An arginine on one of the target's strands meets three binder side chains at once: two aspartates pair with its charge, and a phenylalanine lies against it. The target is a DUF6318 domain-containing protein from Kribbella, possibly just one domain of it, and the binder is an 81-residue helical minibinder.

Target sequence: MPQRPKTAAGVSLSAAESFVRYYVSLLNYASTTGDVAPMMSASAASCNQCKLYADYVAKVNAANGGLTGDYFERVDDVPDLFRGDGGRVGGYAAVTIGAYTSKDSPSAKPVTSTVRKYKREFTLLDQQGSWVMAAMRLTAQ

Starting binder: MKGYKRYSKEEKIELLKIFKEVLKEISGINLDSISSEEREYLLKLLDVMDSILFQMEHFGDDSKEVKELEIKVYKFSRRLK

Structure prediction before any mutation:
Amino acid sequence: MPQRPKTAAGVSLSAAESFVRYYVSLLNYASTTGDVAPMMSASAASCNQCKLYADYVAKVNAANGGLTGDYFERVDDVPDLFRGDGGRVGGYAAVTIGAYTSKDSPSAKPVTSTVRKYKREFTLLDQQGSWVMAAMRLTAQ
Amino acid sequence: MKGYKRYSKEEKIELLKIFKEVLKEISGINLDSISSEEREYLLKLLDVMDSILFQMEHFGDDSKEVKELEIKVYKFSRRLK
Repeated sequence: MPQRPKTAAGVSLSAAESFVRYYVSLLNYASTTGDVAPMMSASAASCNQCKLYADYVAKVNAANGGLTGDYFERVDDVPDLFRGDGGRVGGYAAVTIGAYTSKDSPSAKPVTSTVRKYKREFTLLDQQGSWVMAAMRLTAQ
Repeated sequence: MKGYKRYSKEEKIELLKIFKEVLKEISGINLDSISSEEREYLLKLLDVMDSILFQMEHFGDDSKEVKELEIKVYKFSRRLK
């Protein structure tokens, strides 16, 4: 299980980048194991996208055969961070996902995806002096 | 442009009204009967809607209305994929 690095402590912009890299590792952990508690603990209660992602990987993960292949989001760069309102910072991580297969249920037809680059778009929120994930999207490049 | 768009109060009201009307209209579509071109168009439309909602949230608009629309857009997108 990935642990929050000391460099992600606080609410500086450098902590924001470190938190994003950490959070992506929690997404990868959840996709591998189906254990969504670490990612949800690092998410705002209001993050619908976090909850929807967690709900999906709890049912469809590598441990239960729902994902096979190179399904990790591998962070290539976090090039830009933008201030929003109310203690928010937005941006994206440039990520690569490899070729992988998913099955939404044991009887579902497998879906194969090829290696591709994406933007993992995010909004982080300063929640009591620590970053949490408040919103996220995945957009193909 | 490296940031997100800050929508005015009037723009947000109009966009959210439009998004609700669009989701109501497309909810009646028989997904088994649409062409691949129609499917791709609907996915792009939903992605634009999701992007705009996401940008509203970046500037602090986390109202019940925005949050409900996020879920509806996501669920419809899953039905198309």

All structures here are computed, and every outcome is a prediction judged at the interface, with nothing measured. Each trial puts two mutations into the working design, the best binder so far, and is compared with it.

## Trial 1: positions 50 and 59

With glutamine in place of Asp50 and asparagine in place of Phe59, the design is expected to be a weaker binder. Neutral Gln50 gives up the salt bridge to the target's Arg137, while Asn59 loses the ring's packing on target Gly84 and Asp85. Either loss could be responsible.

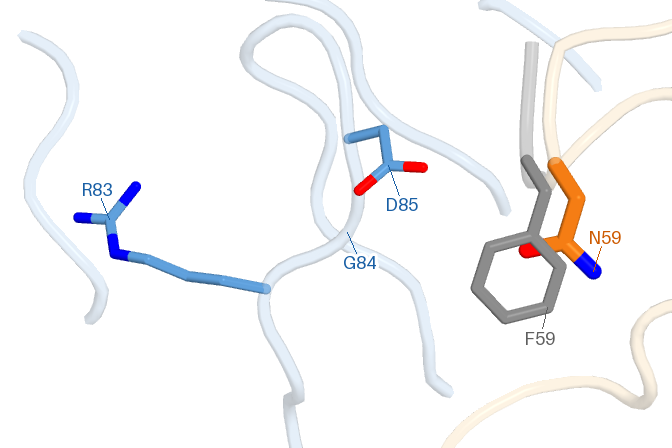
Asparagine in place of Phe59 near target Arg83, Gly84 and Asp85, with the old side chain gray, the new one orange and target residues blue. Throughout, dashed lines are the polar contacts of just the one model drawn; some don't hold up in repeat predictions, and the text doesn't count them.

## Trial 2: positions 2 and 74

Arginine in place of Lys2 and phenylalanine in place of Tyr74 make binding less likely, by the model. Arg2 gains a salt bridge to target Asp80, and Phe74 still rests on target Leu52. The cost may lie elsewhere, since the binder's Tyr4 loses its hydrogen bond to target Glu121, but the contacts give no clear answer.

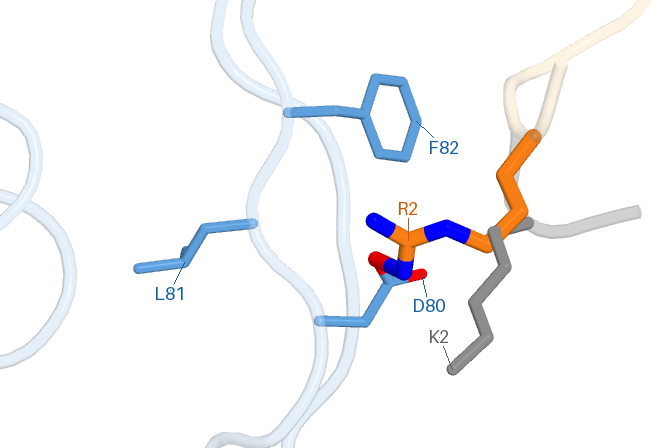
Arginine in place of Lys2, with target Asp80, Leu81 and Phe82.

## Trial 3: positions 4 and 50

Leucine in place of Tyr4, with asparagine in place of Asp50, gives what is expected to be a much weaker binder. Leucine still lies against target Phe82 but cannot make the tyrosine's hydrogen bonds to Glu121 and the Gly91 backbone. Asn50 offers target Arg137 a hydrogen bond without a complementary charge.

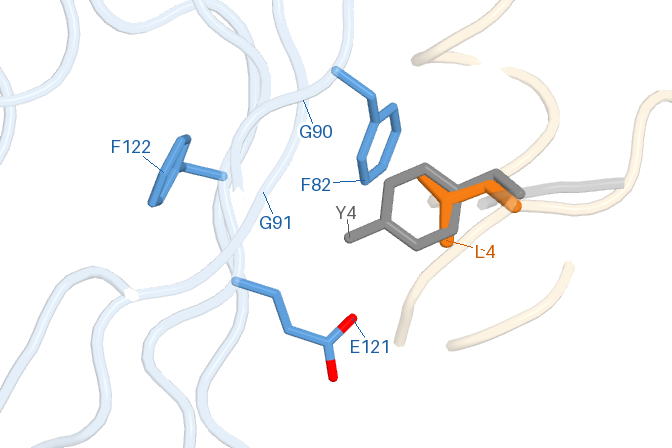
Leucine in place of Tyr4, with target Phe82, Gly90, Gly91, Glu121 and Phe122.

## Trial 4: positions 54 and 71

Given lysine in place of Phe54 and glutamine in place of Ile71, the design is far less likely to bind, by the model. No reliable binding arrangement emerges. Phe54 normally covers the target's Glu121, Phe122, Ala135, Met136 and Arg137, and Ile71 leans on its Asn48. A flexible, positive lysine is probably a poor substitute for a ring beside an arginine.

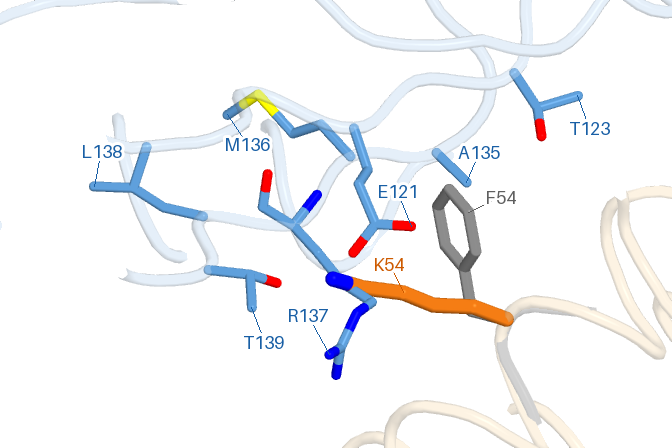
Lysine in place of Phe54, overlaid on the earlier design's pose, with target Glu121, Thr123 and Ala135 through Thr139.

## Trial 5: positions 4 and 51

Asparagine in place of Tyr4 and glutamate in place of Ser51 are expected to make a far weaker binder. Asn4 keeps contact with target Phe82 but seems too short to reach the tyrosine's hydrogen-bond partners. Glu51 settles against target Arg137 without forming a salt bridge.

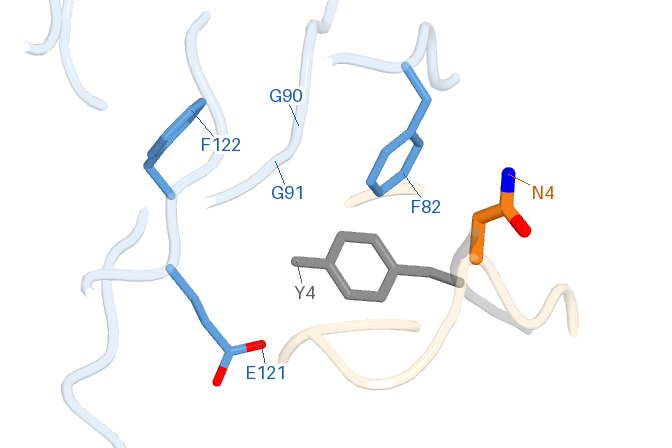
Asparagine in place of Tyr4, with target Phe82, Gly90, Gly91, Glu121 and Phe122.

## Trial 6: positions 57 and 74

With arginine in place of Glu57 and lysine in place of Tyr74, binding becomes much less likely, by the model. The binder's placement is too uncertain to read new contacts. Glu57 had a backbone hydrogen bond to target Arg88, and Tyr74 covered target Leu52. Added positive charge near that arginine, or the missing ring, could be to blame.

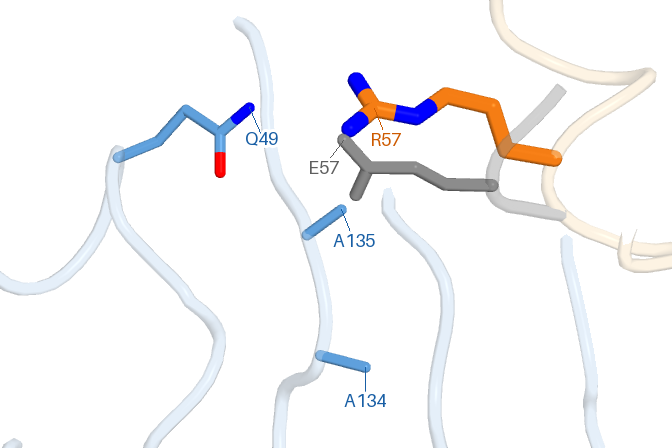
Arginine in place of Glu57, with target Gln49, Ala134 and Ala135.

## Trial 7: positions 2 and 6

A weaker binder is expected from methionine in place of Lys2 and histidine in place of Arg6. Position 2 only grazes target Phe82 either way. The likelier cause is His6, shorter and mostly neutral, which drops the salt bridge to target Asp85.

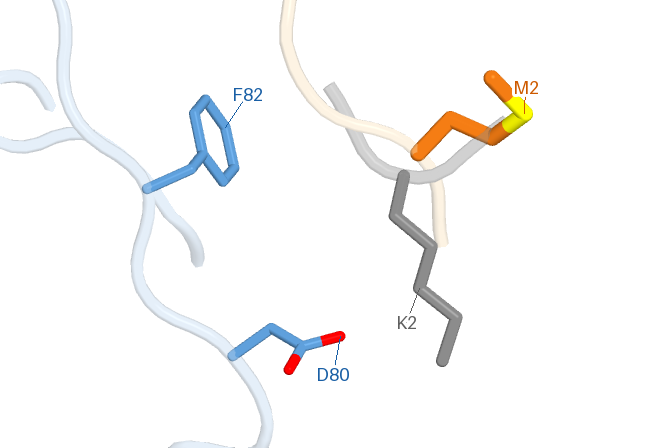
Methionine in place of Lys2, with target Asp80 and Phe82.

## Trial 8: positions 50 and 59

Leucine in place of Asp50 and glutamate in place of Phe59 leave the design far less likely to bind, by the model. It finds no dependable position on the target. Leucine cannot pair with target Arg137, and glutamate would bring negative charge to where the ring touched target Asp85.

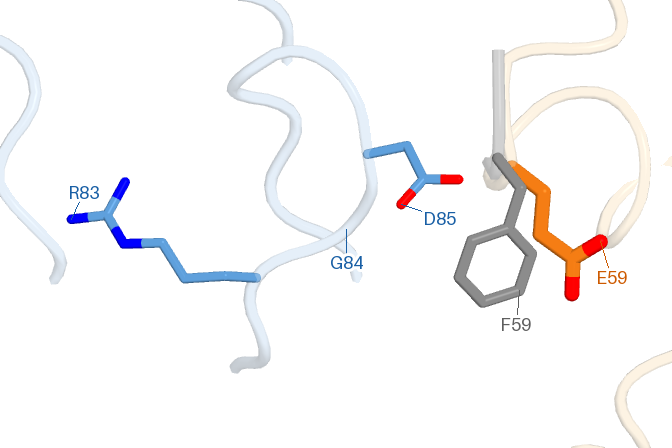
Glutamate in place of Phe59, with target Arg83, Gly84 and Asp85.

## Trial 9: positions 67 and 70

With histidine in place of Lys67 and serine in place of Glu70, we expect a much weaker binder. His67 hydrogen-bonds to target Asn48 but loses the lysine's hold on Ser46, and Ser70 no longer reaches Asn48. The binder's third helix apparently needs long polar side chains to span this gap.

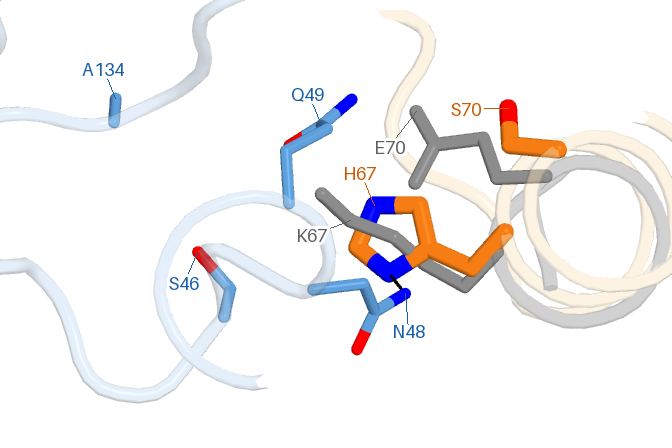
Histidine in place of Lys67 and serine in place of Glu70, with target Ser46, Asn48, Gln49 and Ala134.

## Trial 10: positions 58 and 59

Phenylalanine in place of His58 and tyrosine in place of Phe59 make the design more likely to bind, by the model. Phe58 keeps the histidine's packing on target Phe82 and Gly84 and adds Arg88, Val89, Gly90 and Thr123. Glycines leave room for a ring to lie close against the strands. This broader contact probably outweighs several lost hydrogen bonds, including the backbone one to target Asp85, which Tyr59 only brushes. Both mutations enter the working design.

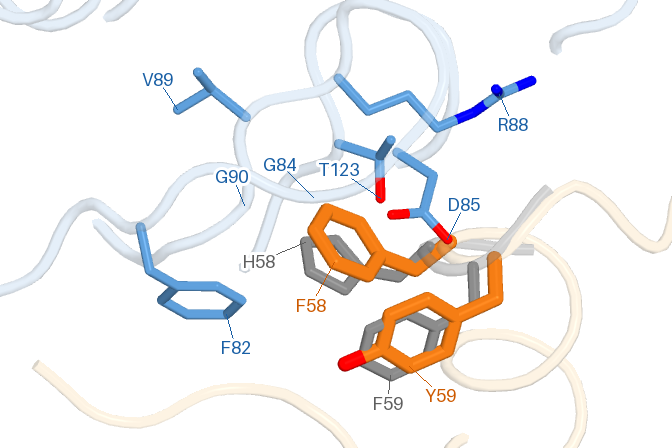
Phenylalanine in place of His58 and tyrosine in place of Phe59, with target Phe82, Gly84, Asp85, Arg88, Val89, Gly90 and Thr123.

## Trial 11: positions 1 and 47

Valine in place of Met1 and tryptophan in place of Asp47 yield what is expected to be a weaker binder. Position 1 has no lasting contact in either form. Trp47 lies on target Arg137 and Thr139, which apparently does not repay the aspartate's lost salt bridge and backbone hydrogen bond to Arg137.

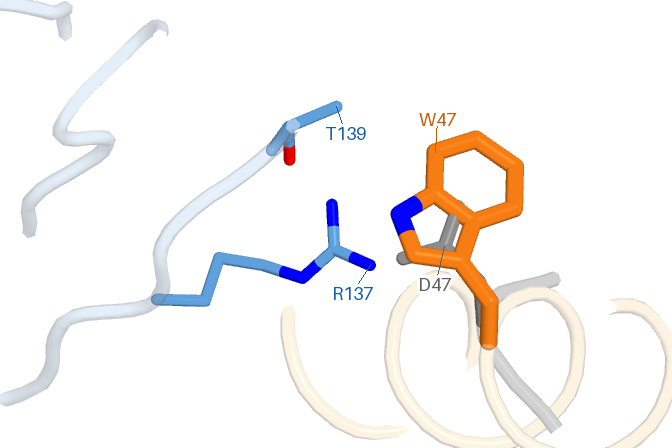
Tryptophan in place of Asp47, with target Arg137 and Thr139.

## Trial 12: positions 3 and 4

With lysine in place of Gly3 and arginine in place of Tyr4, the design is expected to be a stronger binder. Arg4 preserves the tyrosine's contacts with target Phe82 and the Gly91 backbone, packs against Gly90, and adds hydrogen bonds to Thr123 and the Phe122 backbone. Its long chain and multiple donors suit this spot. Lys3 makes no persistent contact, so arginine is the likelier contributor. The working design takes both mutations.

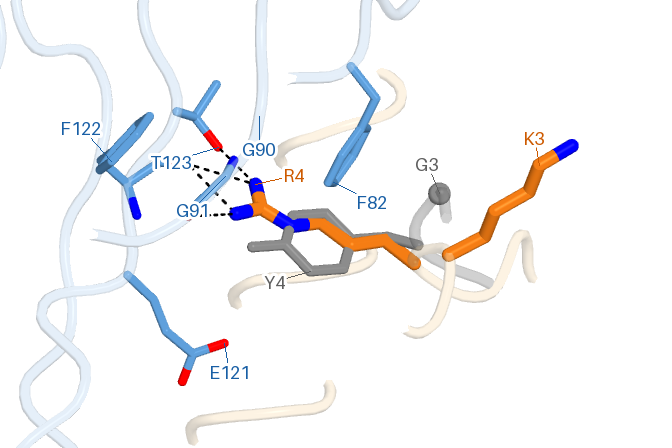
Arginine in place of Tyr4 and lysine in place of Gly3, with target Phe82, Gly90, Gly91, Glu121, Phe122 and Thr123.

## Trial 13: positions 4 and 54

Alanine in place of Arg4 and serine in place of Phe54 make binding far less likely, by the model. No trustworthy complex forms. Such small side chains presumably replace neither the arginine's hydrogen bonds nor the ring's broad coverage of the target's strands.

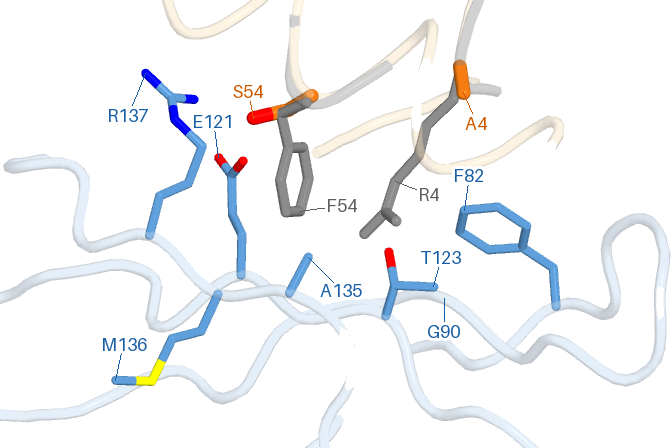
Serine in place of Phe54 and alanine in place of Arg4, with target Phe82, Gly90, Glu121, Thr123, Ala135, Met136 and Arg137.

## Trial 14: positions 58 and 70

A much weaker binder is expected with tryptophan in place of both Phe58 and Glu70. Trp58 hydrogen-bonds to target Thr123 and the Phe122 backbone, while the binder's Arg4 loses its bonds to the Gly91 and Phe122 backbones, suggesting that the larger ring crowds it out. Trp70 lies across target Asn48, Gln49 and Leu52 but forfeits the glutamate's hydrogen bonds to the first two.

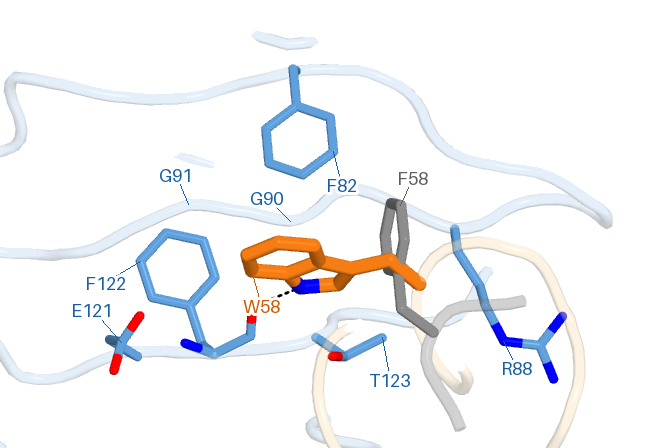
Tryptophan in place of Phe58, with target Phe82, Arg88, Gly90, Gly91, Glu121, Phe122 and Thr123.

## Trial 15: positions 50 and 54

With histidine in place of Asp50 and leucine in place of Phe54, the design is much less likely to bind, by the model. His50 hydrogen-bonds to target Gln49 but loses the salt bridge to Arg137. Of the ring's target partners, Leu54 keeps only Arg137, so hydrophobicity alone seems insufficient here.

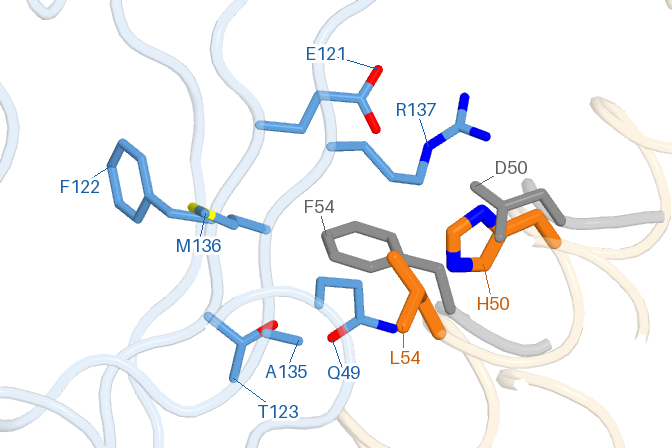
Leucine in place of Phe54 and histidine in place of Asp50, with target Gln49, Glu121, Phe122, Thr123, Ala135, Met136 and Arg137.

## Trial 16: positions 6 and 60

Lysine in place of Arg6 and glutamate in place of Gly60 leave the design about as likely to bind, by the model. Lys6 lets go of target Asp85. Meanwhile target Arg88 gains a backbone hydrogen bond with the binder's Glu60 and a salt bridge with its Asp61, which may balance the loss. Neither mutation is kept.

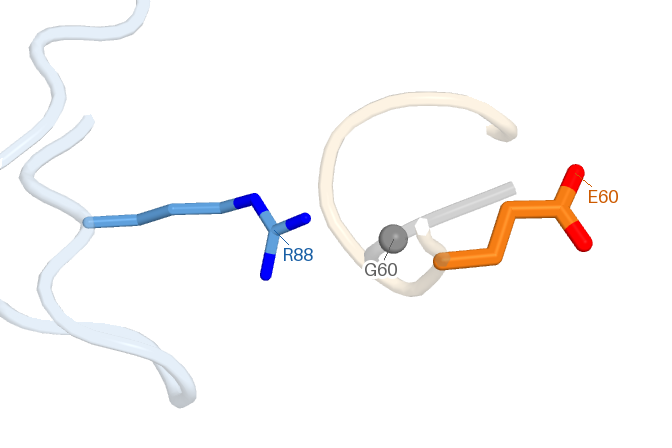
Glutamate in place of Gly60, with target Arg88.

## What the target wants

The best design comes from trial 12 and carries Lys3, Arg4, Phe58 and Tyr59. Its interface is confidently predicted, and it is expected to be a much stronger binder than the starting design.

Final binder: MKKRKRYSKEEKIELLKIFKEVLKEISGINLDSISSEEREYLLKLLDVMDSILFQMEFYGDDSKEVKELEIKVYKFSRRLK

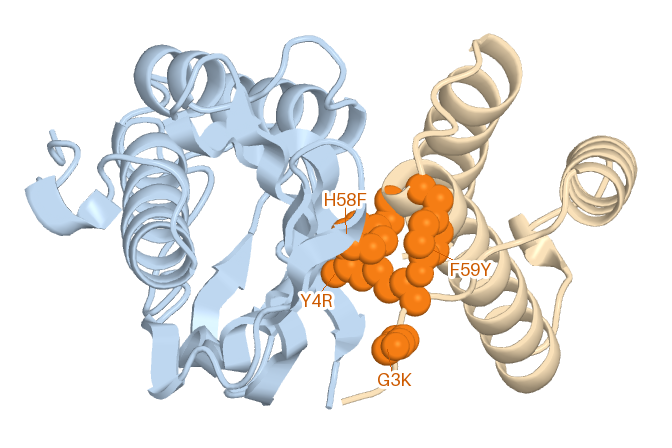
The whole final complex, with the target pale blue, the binder pale orange and side chains that differ from the start as orange spheres.

Because mutations came in pairs, individual roles remain inferences. The predictions favor two phenylalanines against the target's strands, binder position 54 over the patch around Met136, and 58 between Phe82 and Thr123. Beside them, position 4 wants a long hydrogen-bond donor, with arginine faring best. Aspartates at 47 and 50 should flank target Arg137, while Arg6's salt bridge to target Asp85 looks useful but replaceable.

On the binder's third helix, the predictions favor long polar side chains at 67 and 70 for target Ser46, Asn48 and Gln49, and retain Tyr74 over target Leu52. They argue against removing the negative charges beside Arg137, shortening position 4, giving up the ring at 54, or enlarging 58 and 70 together to tryptophan.